# Reshaping a nanobody against a PPOX class oxidoreductase

An arginine on a loop, near a small hydrophobic patch and several glutamates, marks this site on the PPOX class F420-dependent oxidoreductase of Nocardioides zeae.

Target sequence: MAPTTPASPPVADEKYVVLTTFTKDGRPKPTPVWIVPFEGAAAVWTVRDSWKVKRVRASGRVQVQGSDVRGKRTHGPTYAGVGRLLDDETSARVAREVVRKYGLFGRLTVLGSRLRRGGAGTVGILLEVERAEG

Starting nanobody: QVQLQESGGGLVQAGGSLRLSCAASGSSASIGIMTWYRQAPGKQREWVATMMRSGRAFYASSVEGRFTLSRDNAKNTVYLQMNSLKPEDTAVYYCNLDRGSKEYWGQGTQVTVSS

Computed backbone of the complex, before any changes:
């Protein structure tokens, strides 16, 4: 009796995913990222001054798929939908979920980023996505 | 292949309403993810609203509470009901269908809101 429409998409439970954002002319730009379940959806935490964030700000179009750590091999269904940039307080809550999910490596990554960039140098992206089969 | 046709644009006074339609034609049985964007002269294209395959809808903060998405699956059409229109809503509105490996765009429909 597994549900057919989960509250958070199953891709949020993947250890690693490829997040695809798109250029203005529609070219896909895949990036390996960590992902967490977040508030009935999924979220990623990333460097604010990055092309993926600029693309999401310009267009909310995103795709996400489970992958190996480097994003070279993908598995499972592709999910597609809209990504939205989160405010600083909500982004901090996403960072806490990264620490919770990824343990020591999550803690080191978040701490290292805060030392290099400060707290305002990163941002959460909320992923409202569903399986993108047509 | 799929073609998208927007309709329902026009000139309306501030406070008025319009309903935009985005009709998908072709051999597709499912609509996929349908997104409305808008572009005012001299500005970058802006996300307005997205309807997921499930029927869940998400809105930009500038339009939330005023714009509503709905759809008619029998007609493969998504509607954008735009209420309480403001001059800053003036733009060409485009619909987009994202079906994973393929993306389709309509040609756009002009919405002009006069004060």
């Amino acid at each position: 009796m597994a549900p057919t429409t989960p509250a958070s998409p199953p891709v949020a439970d993947e250890k690693y995913v490829v997040l695809t954002t798109f250029t203005k002319d529609g070219r896909p730009k895949p990036t390996p990222v960590w992902i967490v379940p977040f508030e009935g959806a999924a979220a990623v935490w990333t460097v604010r001054d990055s092309w993926k964030v600029k693309r999401v700000r310009a267009s909310g179009r995103v795709q996400v798929q489970g992958s190996d750590v480097r994003g070279k091999r993908t598995h499972g269904p592709t999910y597609a939908g809209v990504g939205r940039l989160l405010d600083d307080e909500t982004s901090a809550r996403v960072a806490r979920e990264v620490v919770r999910k990824y343990g020591l490596f999550g803690r080191l990554t978040v701490l290292g980023s805060r030392l290099r960039r400060g707290g305002a140098g990163t941002v959460g992206i909320l992923l409202e996505v569903e399986r993108a089969e047509g | 292949q799929v073609q998208l046709q927007e309709s329902g644009g026009g000139l309306v006074q501030a406070g008025g309403s319009l309903r935009l339609s985005c009709a998908a034609s072709g051999s597709s049985a499912s609509i996929g993810i349908m997104t409305w964007y808008r572009q005012a002269p001299g500005k970058q294209r802006e996300w307005v609203a997205t309807m997921m395959r499930s029927g869940r809808a998400f809105y930009a903060s500038s339009v939330e509470g005023r714009f509503t998405l709905s759809r008619d699956n029998a007609k493969n059409t998504v509607y954008l009901q735009m209420n309480s229109l403001k001059p800053e809503d003036t733009a060409v509105y485009y619909c987009n269908l994202d079906r994973g490996s393929k993306e389709y765009w309509g040609q756009g429909t002009q919405v002009t809101v006069s004060s």

All structures here are modeled, so read every effect on binding as a prediction. Numbering is sequential along each chain, not by an antibody scheme.

Initially, the binder's Asp98 and Glu103 in CDR3 form salt bridges with that arginine, target Arg61. CDR2 lies against the target's Glu128 to Glu133 stretch, while binder Ile33 and Trp47 cover target Ala80 and Val82. Each step mutates the reference, the best design so far.

## Step 1: R53I/R99M/E103P

What follows from removing three charges?

Prediction: The variant ranks far lower, with no reliable pose. Binder Arg53 normally hydrogen-bonds to the backbone of target Arg131, and binder Glu103 pairs with target Arg61. Losing either link could matter, as could proline's constraint on CDR3.

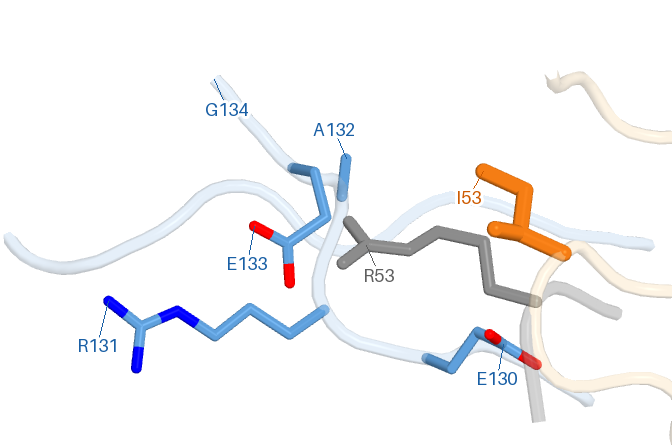
R53I near target Arg131 and Glu133, with the old side chain gray, the new one orange and target residues blue. These views use one predicted model apiece and draw its polar contacts as dashes; the text goes by what most predictions agree on, which may be fewer bonds.

## Step 2: F58R/D98Y

How do arginine in CDR2 and tyrosine in CDR3 fare?

Prediction: Together they rank lower, and placement becomes uncertain. The binder gives up a ring resting on target Val82 and Glu128, plus a salt bridge to target Arg61. Either loss may be responsible.

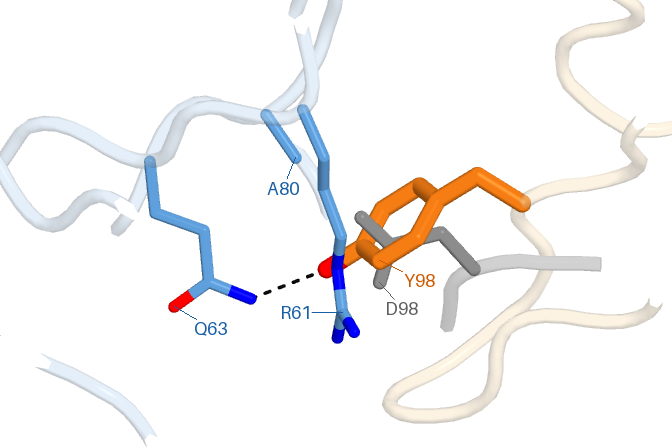
D98Y beside target Arg61, Gln63 and Ala80.

## Step 3: R53H/D98L/E103A

What if both CDR3 acids turn nonpolar while Arg53 becomes histidine?

Prediction: This is predicted to be very damaging. No dependable pose emerges, plausibly because target Arg61 loses both its charge partners, though the histidine may contribute.

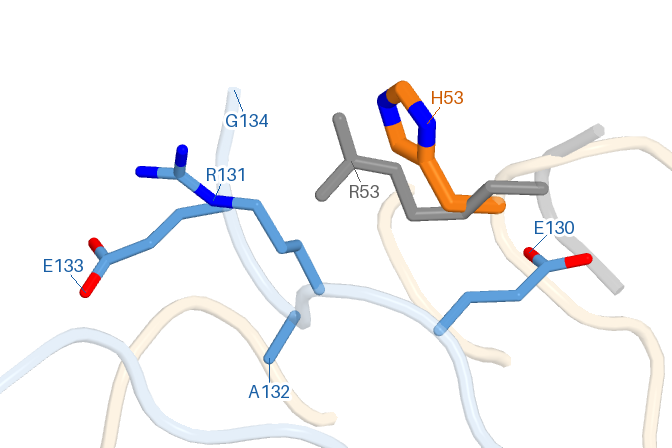
R53H alongside target Glu130 through Gly134.

## Step 4: F58W/D98I/R99L

What do a larger ring and two aliphatic residues do?

Prediction: They are predicted to be tolerated, without displacing the reference. Binder Trp58 keeps target Glu128 and exchanges Val82 for Ala41. Binder Ile98 touches target Arg61 without a salt bridge, and Leu99 finds no steady partner. New hydrogen bonds, from binder Arg56 to target Gly40 and binder Ser101 to target Arg61, may compensate.

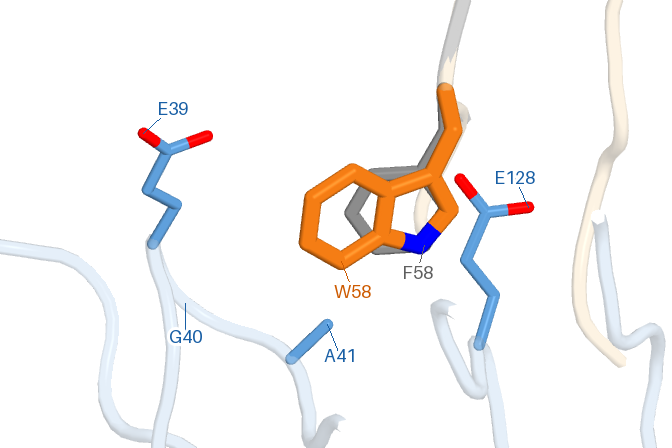
F58W near target Ala41 and Glu128, with the old binder overlaid on the new pose.

## Step 5: R99F

Does trading this CDR3 arginine for phenylalanine matter?

Prediction: The rank is essentially unchanged. Neither side chain steadily contacts the target, which probably explains the indifference. The reference keeps Arg99.

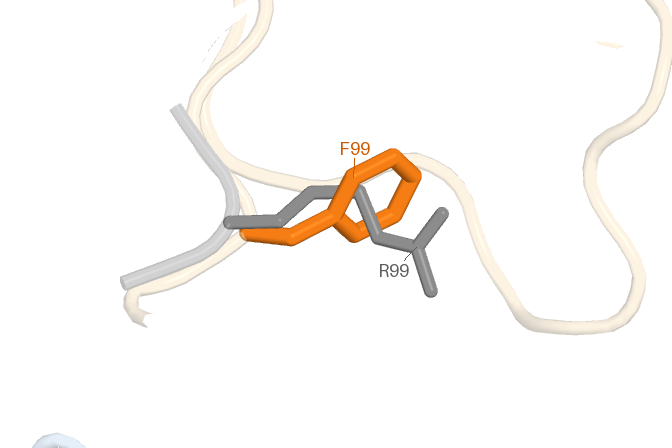
R99F, with the old binder overlaid on the new pose and no target residue close enough to draw.

## Step 6: T50V/R56W/R99N

How does a more hydrophobic CDR2 perform alongside Asn99?

Prediction: It ranks much lower and cannot be placed reliably. In the reference, binder Arg56 forms a salt bridge with target Glu128, and binder Thr50 grazes target Val82. Disturbing either spot could explain the drop.

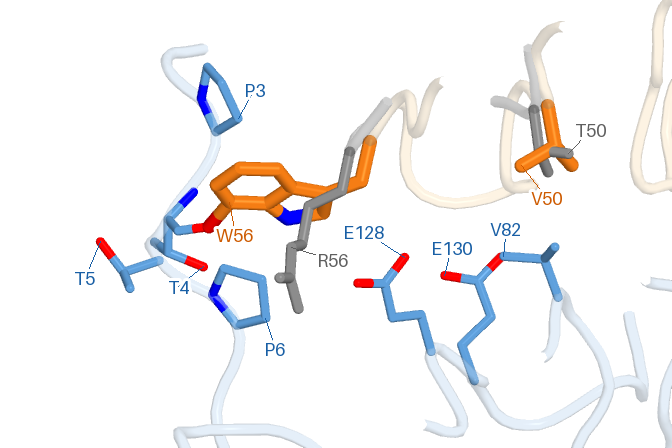
R56W and T50V with target Pro6, Val82, Glu128 and Glu130.

## Step 7: R53Y/G100V

What comes of tyrosine in CDR2 and valine in CDR3?

Prediction: The pair ranks about level and is not retained. Binder Tyr53 lies against target Arg131 and Ala132, and its backbone bonds to Glu130, replacing the arginine's contacts. Binder Val100 makes backbone hydrogen bonds to target Arg61 and Gln63, which glycine only brushed. Gains and losses apparently balance.

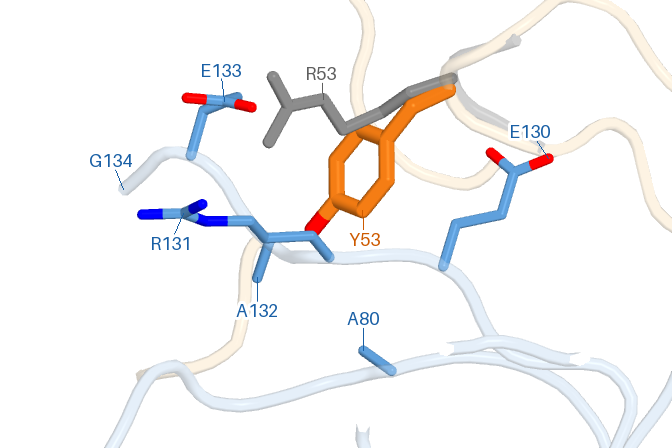
R53Y among target Glu130, Arg131, Ala132 and Glu133.

## Step 8: R53K/D98E

What happens when two mutations preserve charge but alter shape?

Prediction: The design ranks lower, with an unresolved pose. Lysine lacks arginine's forked hydrogen-bonding group, and glutamate reaches farther than aspartate. Geometry near target Arg131 or Arg61 may therefore matter beyond charge.

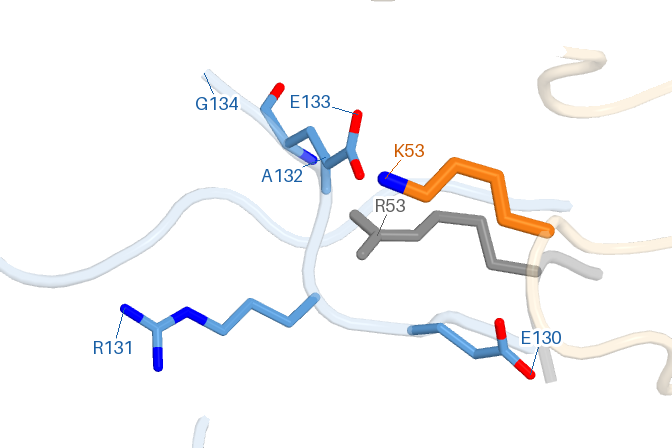
R53K next to target Arg131 and Glu133.

## Step 9: R53I/R56L/R99H

How does the binder respond to replacing three arginines?

Prediction: The combination is predicted to be severely damaging. No trustworthy pose remains. Binder Arg53 and Arg56 ordinarily meet target Glu133 and Glu128, so aliphatic replacements may match this acidic stretch poorly.

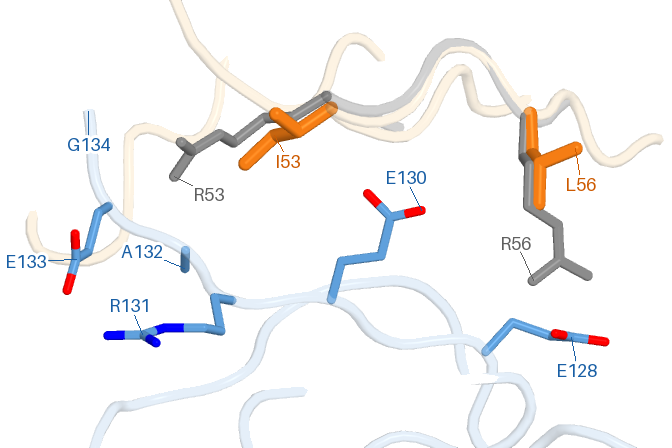
R53I and R56L overlaid on the earlier pose, near target Glu128, Glu130 and Glu133.

## Step 10: R53T/E103Y

What if hydroxyl-bearing residues replace two charged ones?

Prediction: A lower rank results, without a clear binding arrangement. Threonine may be too short to reach the backbone of target Arg131, and tyrosine cannot reproduce the salt bridge to target Arg61.

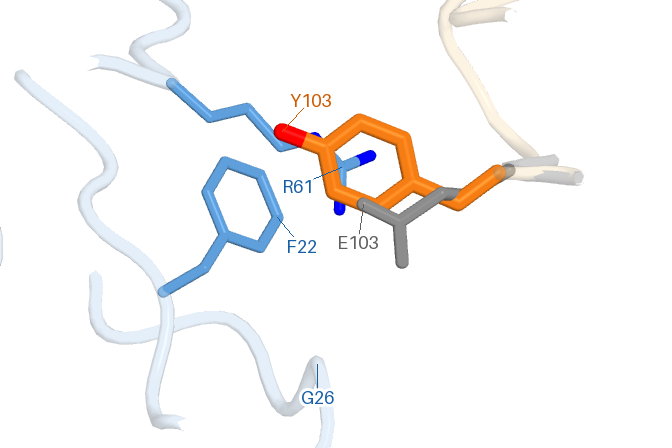
E103Y overlaid on the earlier pose, with target Phe22, Gly26 and Arg61.

## Step 11: S30A/M52G

What is the effect of trimming two side chains?

Prediction: The variant ranks lower, and its pose is doubtful. Binder Ser30 has no stable contact, whereas Met52 rests on target Gly81, Val129 and Glu130. Losing that packing seems the likelier cause.

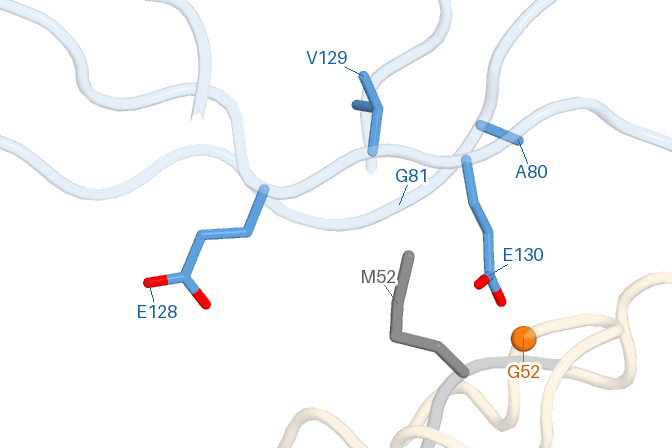
M52G opposite target Gly81, Val129 and Glu130.

## Step 12: T50I

How does isoleucine compare with threonine at this CDR2 position?

Prediction: This mutation alone ranks far lower. Binder Thr50 only skims target Val82, yet isoleucine leaves no credible pose. That light contact explains little; extra bulk or the missing hydroxyl may be at fault.

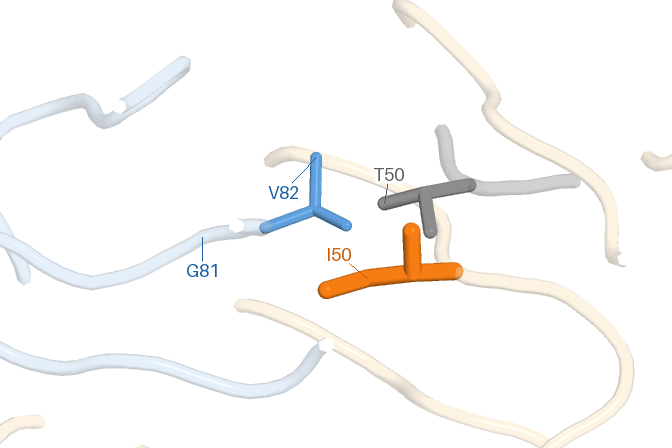
T50I facing target Gly81 and Val82.

## Step 13: G32N

What does giving this CDR1 glycine a side chain do?

Prediction: It is predicted to be advantageous and enters the reference. Neither residue steadily touches the target, but binder Ser30 now meets target Glu133 and hydrogen-bonds to its backbone, while binder Ile31 reaches target Ala80. Asparagine may favor a loop shape that presents these neighbors.

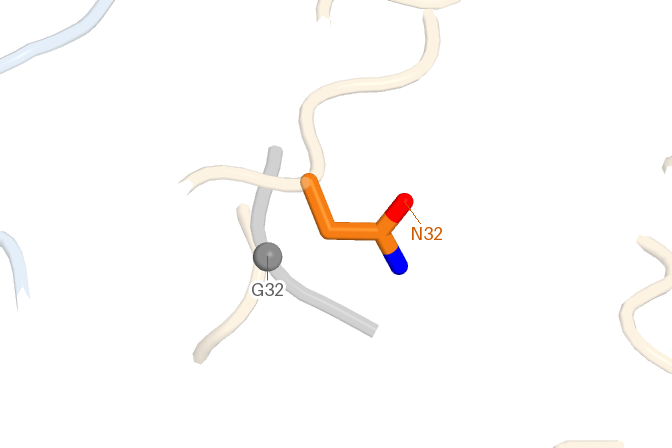
G32N, with no target residue near enough to draw.

## Step 14: M52L/E103D

How do two shorter side chains of similar chemistry perform?

Prediction: They rank higher, and both are carried forward. Binder Leu52 keeps only target Glu130 among methionine's partners. Binder Asp103 forms a salt bridge with target Arg61, which Glu103 merely lies against in the G32N reference. Binder Tyr37, Trp47 and Arg56 also gain contacts with target Ser59, Val82 and Pro6, respectively. The restored charge pair may help, but neither mutation is tested alone.

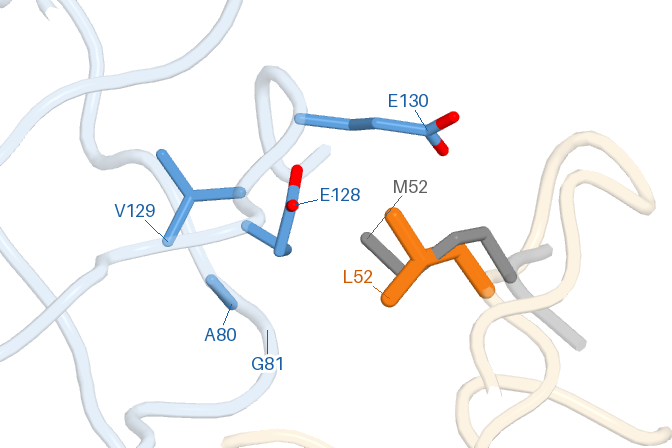
M52L beside target Gly81, Val129 and Glu130.

## Step 15: I33Y/F58K

What if two hydrophobic residues gain polar ends?

Prediction: The design ranks far below the reference and lacks a convincing pose. Binder Ile33 sits on target Ala80, where tyrosine may be too bulky. Lysine could attract target Glu128, but sacrifices the flat surface that binder Phe58 lays against it.

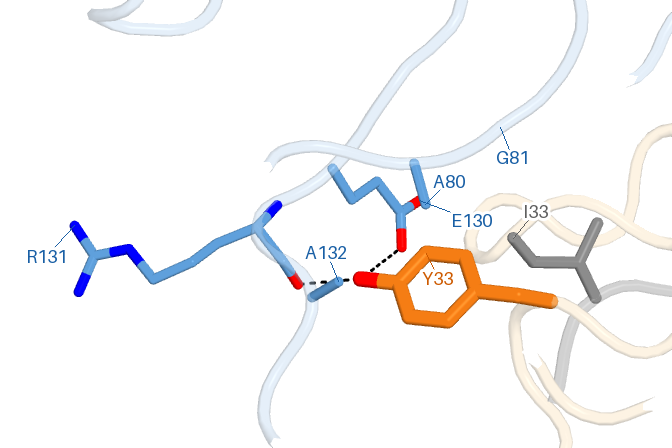
I33Y near target Ala80, Gly81 and Ala132.

## Step 16: Y59H/G100L/K102S

What results from one CDR2 and two CDR3 mutations?

Prediction: The trio ranks higher and becomes the reference. Binder Leu100 keeps the backbone hydrogen bonds that Gly100 by now makes to target Arg61 and Gln63, and adds packing against target Ala132. Binder His59 and Ser102, like their predecessors, only brush target Arg84 and Arg61. Contacts with target Ser59 and Pro6 disappear. Leucine's packing is a plausible, though unisolated, source of the gain.

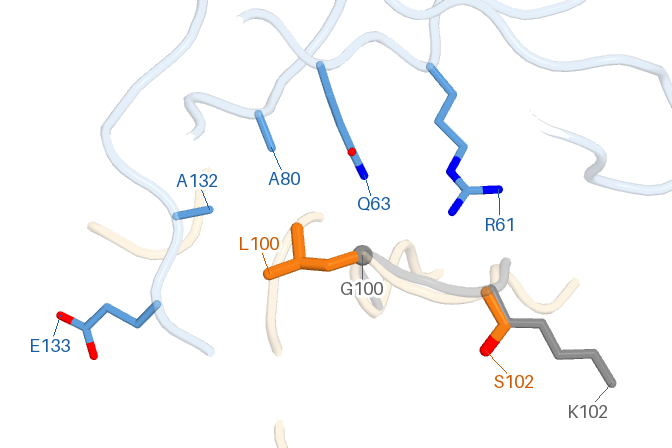
G100L and K102S with target Arg61, Gln63 and Ala132.

## The design carrying G32N/M52L/Y59H/G100L/K102S/E103D

The best design overall ranks far higher than the start, and its interface is predicted with confidence.

Final nanobody: QVQLQESGGGLVQAGGSLRLSCAASGSSASINIMTWYRQAPGKQREWVATMLRSGRAFHASSVEGRFTLSRDNAKNTVYLQMNSLKPEDTAVYYCNLDRLSSDYWGQGTQVTVSS

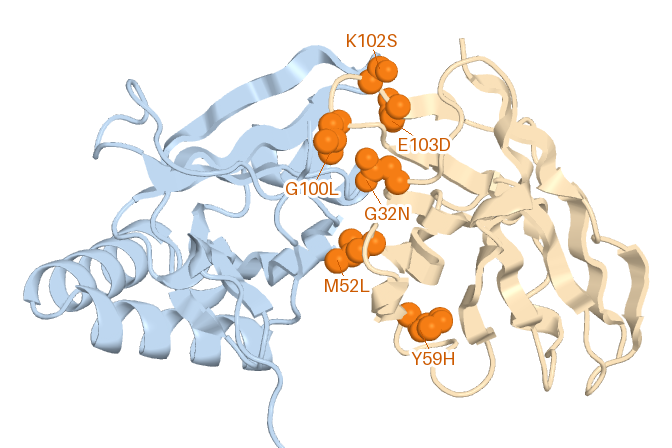
The final complex, with the target pale blue, the binder pale orange and side chains that differ from the start as orange spheres.

## What this target wants

Around target Arg61, the predictions favor short acids at binder positions 98 and 103. Losing Asp98 is tolerated in one combination, but every variant without an acid at 103 ranks lower, always alongside other mutations. Nearby, binder Leu100 combines backbone hydrogen bonds with nonpolar contact to target Ala132.

Over target Ala80 and Val82, the models favor hydrophobic Ile33 and Trp47 on the binder, with a small threonine at 50. Framework Tyr37 and Arg45 add hydrogen bonds to the backbone of target Gly60 and Ala58.

Along the acidic stretch, the favored binder offers an aromatic residue at 58 to target Glu128, leucine or methionine at 52 and a hydrogen-bonding Ser54 to target Glu130, and Arg53 to target Glu133. Tyrosine at 53 is tolerated together with G100V. Binder Asn32 appears to help indirectly.

The predictions argue most directly against isoleucine at 50. Combined mutations also caution against glycine at 52, tyrosine at 33, a positive charge at 58 and hydrophobic replacements for Arg56.